Q: A tryptophan sits on a strand of this binding site, in a YdhG-like domain-containing protein from Halioglobus.

The target is: MTLPSNFVGTVRRRPRPVTPEVNAYLQALPDNWRARITGLIDMIAALYPDALLDSKYRMPAFRQGDGWVSVGSQKHYVSLYACSAEHLAAFRELHPGVKGGKGRLDFRDRDDIALDDLKQVVRSAMEQ

The starting 67-residue minibinder is: GKLTKAKLLALLKKIFSDYGYDSESDAGKKFIKAFMANDKNESDLKFLYEFAKANPEDVIELFKESQ

Backbone model:
């Protein structure tokens, strides 16, 4: 038992488990990238608590039906991927300084990650 | 358009060829087999295909890391 003496007999809730592969991926990251990727994961998990979360190809991915998003690190970026490019369009208009590829946004260390604006991206991709 | 394992295989072979790698080498065949073994349902197949199609350089980096 590791709880303080003011614990009133309810066993603390177990955190929702992540797969060992997702945990291993996060633990291997530099601290600043882990914090940023964890923030993205927490935002997506709050919107879609029942979505499948695994890391089939190194990077964590949330999947629900035909929709998905993935988050991970690149050589110089933390990236958010969406299942198709149209899901990113509104975000790109609001944040033209954020670079990326066809289906991803790339956040350099100096780029803020506008989580509230990313919620629309995530909803669009996960509910397609 | 129906997405099939054959379409994913063809995409992976094309990615290898486009980046100058031999998908028929022992290392290429082993990687492609492992990549495709993660496909346990239709949702996995769709995710794998869409990821690889949009991010062929990431697929190649995964192959290089596996060697």
């Amino acid at each position: 038992m590791t709880l303080p003496s003011n614990f009133v007999g309810t066993v603390r809730r177990r955190p929702r488990p992540v797969t060992p592969e997702v945990n291993a991926y996060l633990q291997a990251l530099p601290d600043n990238w882990r914090a940023r990727i964890t923030g993205l994961i927490d935002m997506i998990a709050a919107l879609y608590p029942d979505a499948l979360l695994d890391s089939k190809y190194r990077m964590p991915a949330f999947r629900q039906g035909d929709g998905w998003v993935s988050v991970g690190s690149q050589k110089h970026y933390v990236s958010l991927y969406a299942c198709s490019a149209e899901h990113l369009a509104a975000f790109r208009e609001l944040h033209p300084g954020v670079k990326g590829g066809k289906g991803r946004l790339d956040f350099r260390d100096r780029d803020d990650i506008a989580l509230d604006d990313l919620k629309q991206v995530v909803r669009s991709a996960m509910e397609q | 358009g129906k997405l099939t394992k054959a379409k994913l295989l063809a995409l992976l072979k094309k990615i290898f060829s486009d980046y100058g790698y031999d998908s028929e080498s022992d290392a290429g065949k082993k990687f492609i087999k492992a990549f495709m073994a993660n496909d346990k349902n239709e949702s996995d197949l769709k995710f794998l295909y869409e990821f690889a199609k949009a991010n062929p350089e990431d697929v190649i980096e995964l192959f290089k890391e596996s060697q």

How do they meet?

A: Every structure and outcome here is a computed prediction, not a measurement. Binder helix 3 lays F47, E50 and F51 against that tryptophan, W68. The binder's F35, N38, L48 and L62 gather around target loop residue Y57. Binder D44 forms salt bridges with target K56 and R63, binder E57 with R104, and binder E65 with R58. Each variant is compared with the best design so far, called the reference.

Q: Does the A34K variant, changed in binder helix 2, gain or lose affinity?

A: Neither; predicted affinity is about the same, so the reference stays. Alanine only grazes target Y57, and the lysine cannot be placed reliably, leaving its contacts uncertain.

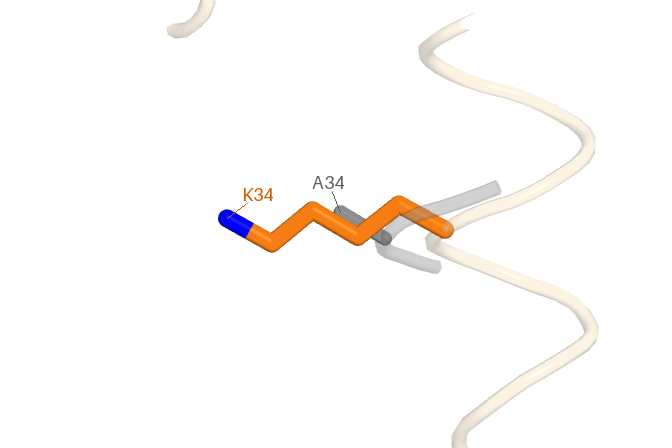
A34K is shown with the old side chain gray and the new one orange; target residues, blue in close-ups, are too distant to appear here. Each close-up shows one of several predicted models, with close polar atoms joined by dashes; the description keeps to bonds found in a majority of the models.

Q: Does L48A, in helix 3, bind more tightly or more loosely?

A: Far more tightly in the prediction, and it becomes the reference. Leucine rests against target Y57, which alanine hardly reaches. However, binder F47 now meets target K56, and binder K46 hydrogen-bonds to the target's D66 backbone. Less bulk may let the helix settle more closely.

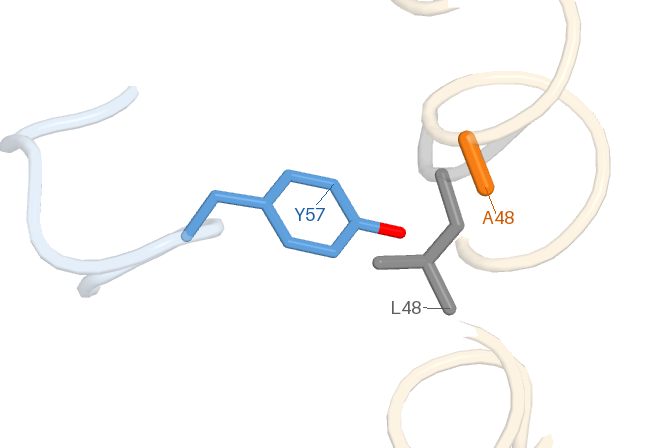
L48A is shown beside target Y57.

Q: What do E50D and A54N, both in helix 3, do to affinity?

A: They raise predicted affinity, and both are kept. Position 50 retains its hydrogen bond and packing with target W68. Where alanine skims target K102 and G103, N54 hydrogen-bonds to the C83 backbone and makes a backbone-to-backbone bond with G103. These bonds may help, though this variant cannot separate the replacements.

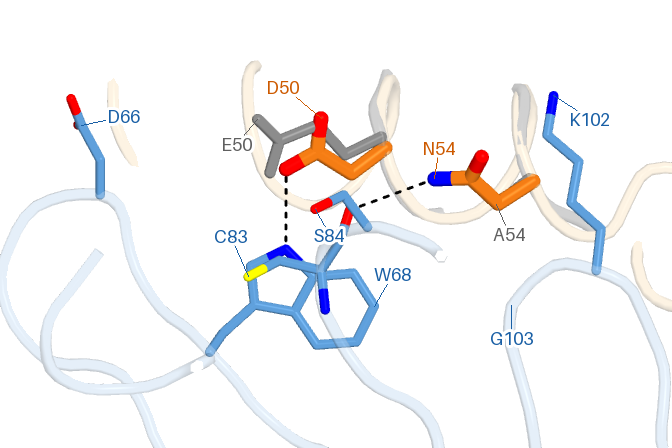
E50D and A54N are shown with target W68, C83, K102 and G103.

Q: Tell me whether E65V, in helix 4, gains or loses affinity.

A: It is predicted to lose affinity and is dropped. Valine cannot keep the salt bridge to target R58, and binder F51 loses contact with target M59. The charge pair probably helps secure helix 4.

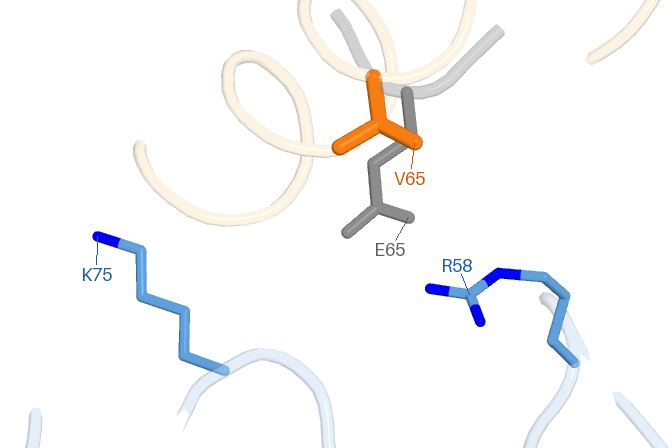
E65V is shown with target R58 and K75.

Q: With N38Y in helix 2, plus F47W and N54Q, is binding tighter or looser?

A: Looser, as modelled, so none is kept. Y38 gains packing on target Y57. W47 hydrogen-bonds to target S70 but gives up Y57, A61 and R63, while Q54 trades target C83 and G103 for the A85 backbone. The salt bridge to target R58 also goes. No single replacement can be blamed.

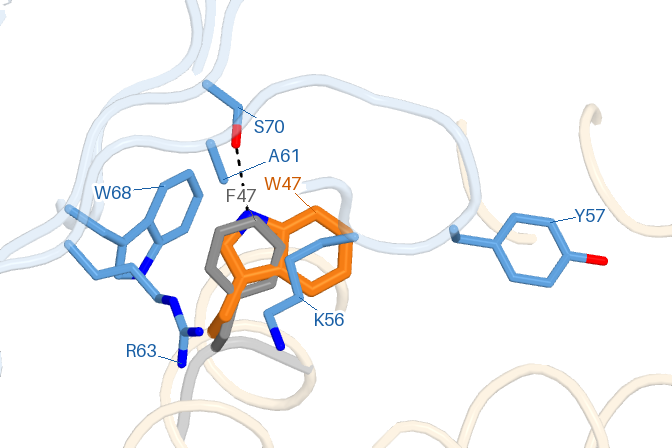
F47W is shown among target K56, Y57, A61, R63, W68 and S70.

Q: What does F35M in helix 2, with E57H and E61L in helix 4, do to affinity?

A: The combination reduces computed affinity, and the reference stands. Methionine preserves phenylalanine's contacts with target Y57, but H57 loses the salt bridge to target R104, and L61 loses a faint contact with K75. The bridge to target R58 disappears too, so lost charge pairing is a plausible cause.

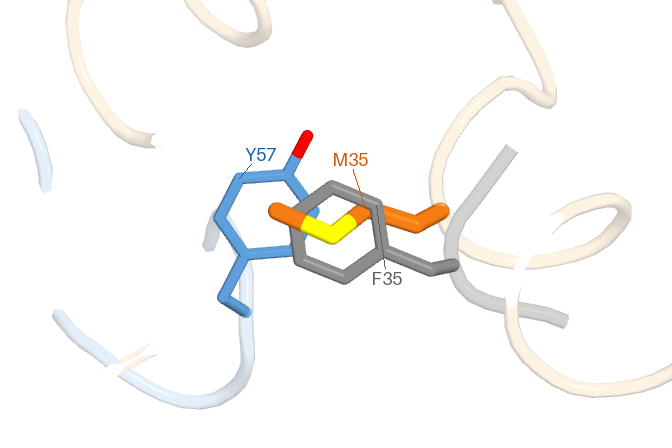
F35M is shown beside target Y57.

Q: Does F47W with N55S, in the loop after helix 3, gain or lose affinity?

A: It loses predicted affinity and is set aside. Tryptophan reaches target M59 and S70 but again leaves Y57, A61 and R63. Serine only brushes target Y81, where asparagine packs. Either change could be responsible.

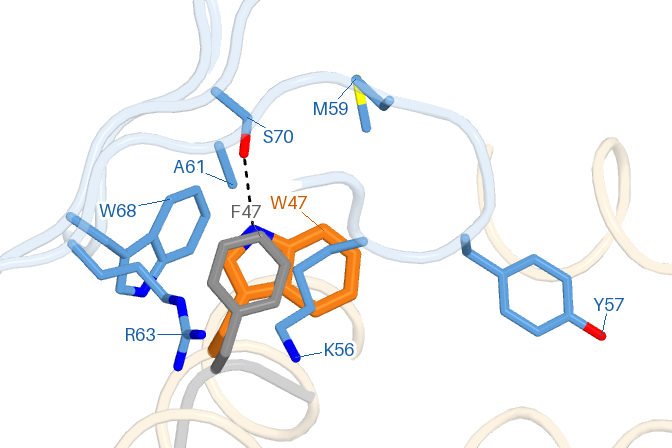
F47W is shown with target K56, Y57, M59, A61, R63, W68 and S70.

Q: Does reverting D50E alone tighten or loosen binding?

A: Neither; it is expected to bind about as well, so D50 stays. Both acids hydrogen-bond to target W68 and lie against it. This suggests that A54N supplies the gain in the earlier pair.

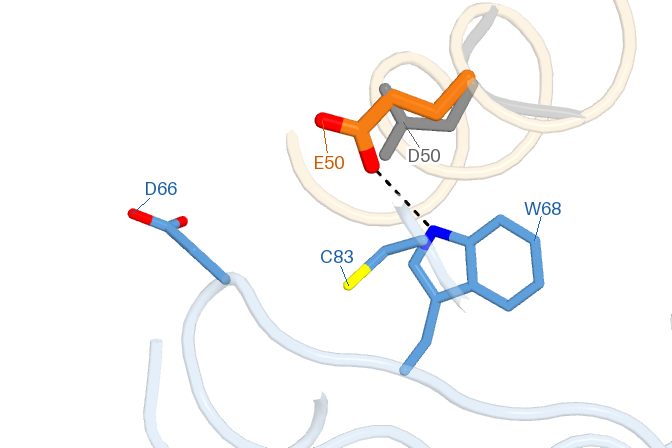
D50E is shown with target D66, W68 and C83.

Q: How do D50G and E65A affect affinity?

A: They reduce it sharply in the prediction and are dropped. Glycine gives up the hydrogen bond and packing with target W68, and alanine the salt bridge to R58. Glycine may also destabilize the helix. A new salt bridge from binder K46 to target D66 apparently cannot compensate.

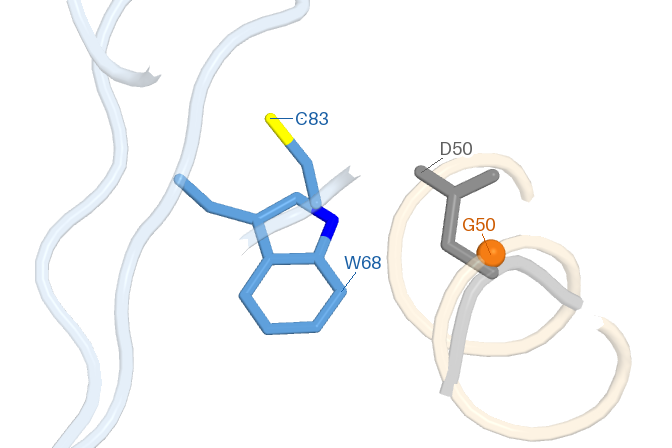
D50G is shown with target W68 and C83.

Q: Does F47N gain or lose affinity?

A: It loses a great deal of predicted affinity, so F47 stays. Phenylalanine nestles among target K56, Y57, A61, R63 and W68. The variant has no dependable modelled position, but a small polar amide probably cannot replace that broad nonpolar contact.

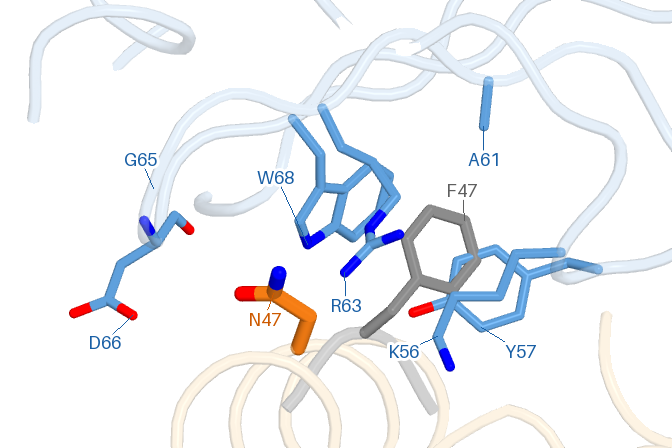
F47N is shown among target K56, Y57, A61, R63 and W68.

Q: Is binding tighter or looser with D50Q, F51Y and, in helix 4, L62I?

A: Looser by prediction, and none carries forward. Q50 keeps the hydrogen bond to target W68 but shifts its packing to C83. Y51 exchanges target M59 for Y57, while position 62 remains marginal. Binder F35 and A48 each lose an interaction with target Y57, so the cost may be spread around.

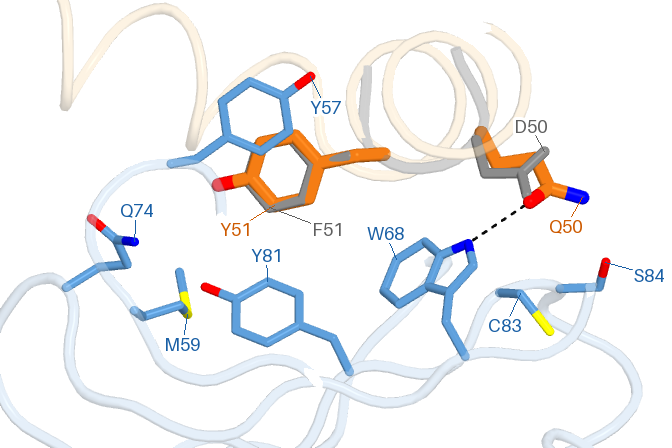
F51Y and D50Q are shown with target Y57, M59, W68, Y81 and C83.

Q: What does S43D, in helix 3, do to affinity?

A: It lowers computed affinity, so serine stays. Serine hydrogen-bonds to target R63, whereas aspartate lies against G65 instead. The lost bond probably matters, and an acid placed near an arginine does not necessarily pair with it.

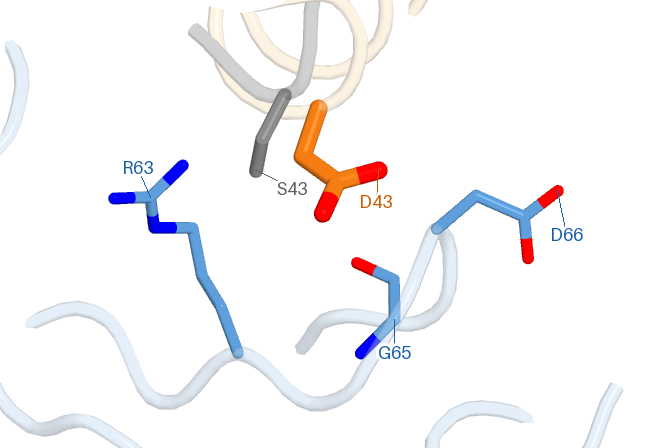
S43D is shown with target R63, G65 and D66.

Q: Does the variant with K46N and F47I gain or lose affinity?

A: It loses heavily in the prediction and is discarded. In the reference, K46 holds target D66 and F47 covers the patch around A61 and W68. The new contacts are too uncertain to describe, though branched isoleucine may substitute poorly for a flat ring.

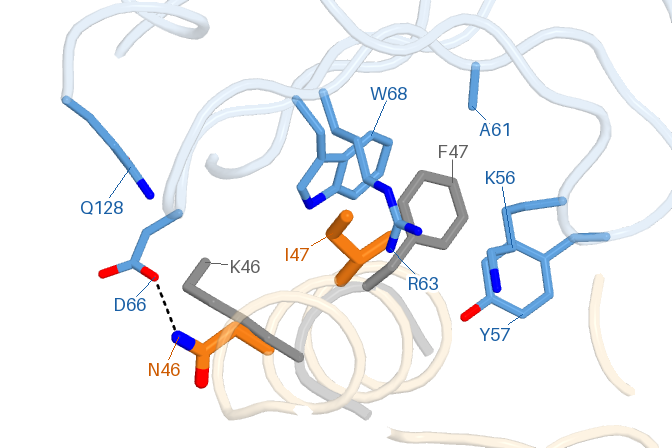
F47I and K46N are shown with target K56, A61, R63, D66 and W68.

Q: Do N38R, F51Y and E57R make binding tighter or looser?

A: Looser, as modelled, leaving the reference in place. R38 bonds to the target's S55 backbone but brings positive charge near K56. Y51 again swaps target M59 for Y57, and R57 forfeits the salt bridge to target R104. Added positive charge may suit this basic surface poorly, but no replacement is isolated.

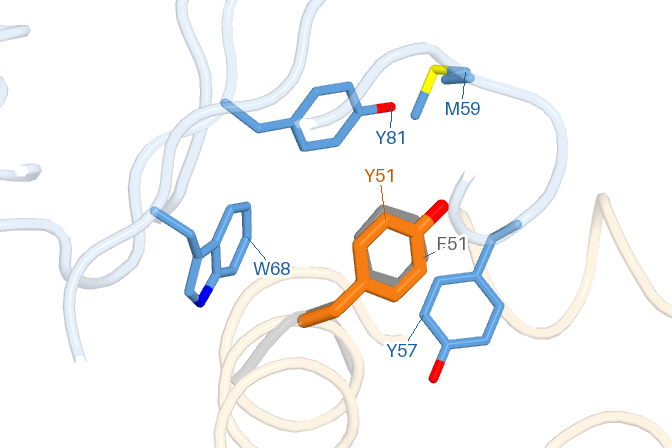
F51Y is shown with target Y57, M59, W68 and Y81.

Q: What happens to affinity with S43Q, F47D and, in helix 4, D58E?

A: Predicted affinity falls steeply, and all three are dropped. In the reference, S43 bonds to target R63, F47 packs beside it, and D58 engages target Y81 and R104. The variant cannot be positioned reliably. Given F47N, losing the ring is a likely contributor.

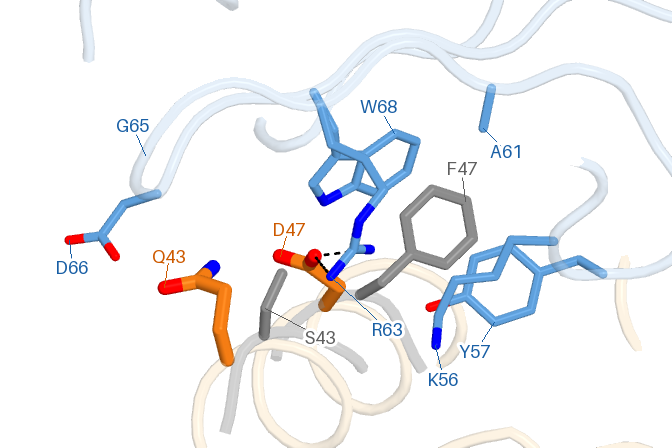
F47D and S43Q are shown with target K56, Y57, A61, R63 and W68.

Q: Does D39V, in the loop before helix 3, gain or lose affinity alongside D50E and D58S?

A: The variant gains predicted affinity and becomes the reference. Position 39 still grazes target Y57, and position 50 still holds W68. S58 keeps the hydrogen bond and packing with target Y81 but loses the R104 salt bridge. These contacts alone do not explain the gain. Elsewhere, binder S43, D44 and F47 add contacts with target R63, K56 and M59, respectively, so helix 3 may sit better.

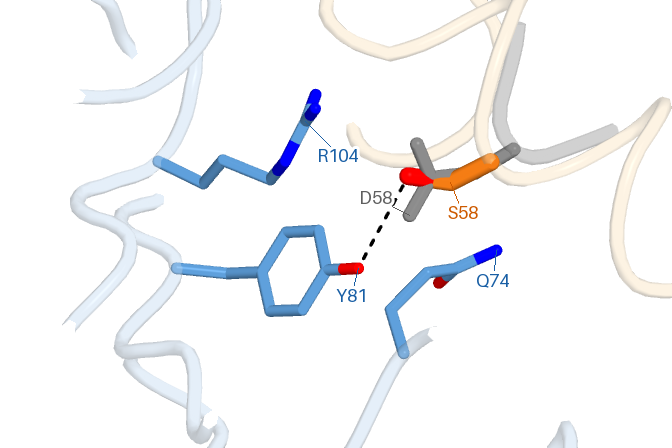
D58S is shown with target Q74, Y81 and R104.

Q: Does I15V, in helix 1, bind more tightly or more loosely?

A: Neither; modelled binding is about the same, and I15 stays. Neither side chain makes lasting contact with the target.

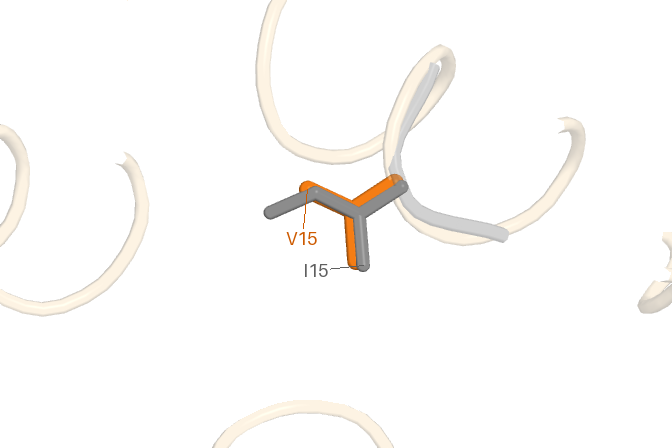
I15V is shown with no target residue near enough to draw.

Q: What do N38I, N55L and E61S do to affinity?

A: They greatly reduce predicted affinity and are not kept. In this reference, binder N38 engages target K56 and Y57, binder N55 lies against Y81 and bonds to the G103 backbone, and binder E61 rests on Q74 and K75. The variant's placement is uncertain, so disruption of these contacts is only a possible explanation.

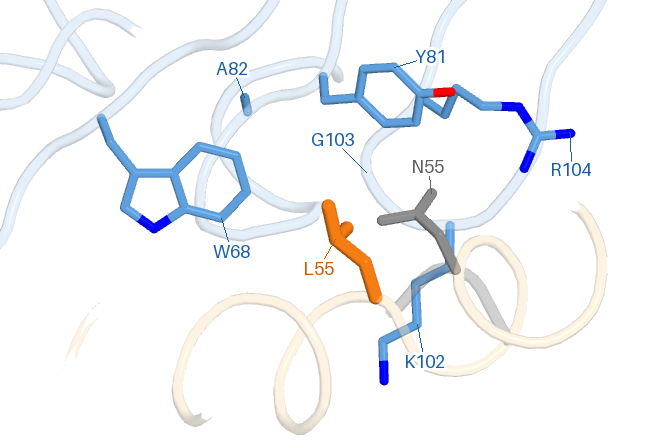
N55L is shown with target W68, Y81, K102, G103 and R104.

Q: Which design is best overall?

A: The one carrying D39V, L48A, A54N and D58S, with E50 restored. It is predicted to bind far better than the start, with a confidently modelled interface.

Its sequence is: GKLTKAKLLALLKKIFSDYGYDSESDAGKKFIKAFMANVKNESDLKFAYEFAKNNPESVIELFKESQ

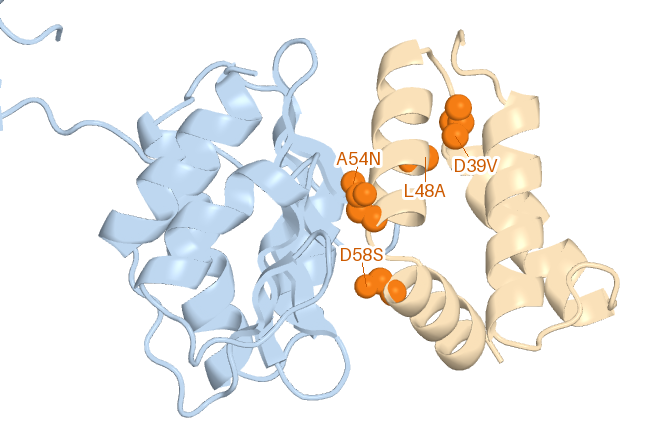
The final complex is shown with the target pale blue, the binder pale orange and side chains that differ from the start as orange spheres.

Q: What does this target want from a binder?

A: The predictions favor a helix presenting phenylalanines at 47 and 51 to target Y57, M59 and W68, with small alanine at 48 and either acid at 50. They favor serine at 43 for target R63, and asparagines at 54 and 55 for the target backbone at C83 and G103. Serine or aspartate at 58 can bond to target Y81. Around this core, binder F35 and N38 meet target Y57, while acids at 44 and 57 pair with target K56, R63 and R104.

The predictions argue most directly against F47N, S43D and E65V. Other replacements at 47, glycine at 50, tyrosine at 51, and loss of binder N55 or E57 also look unfavorable, though that evidence comes only from combined replacements.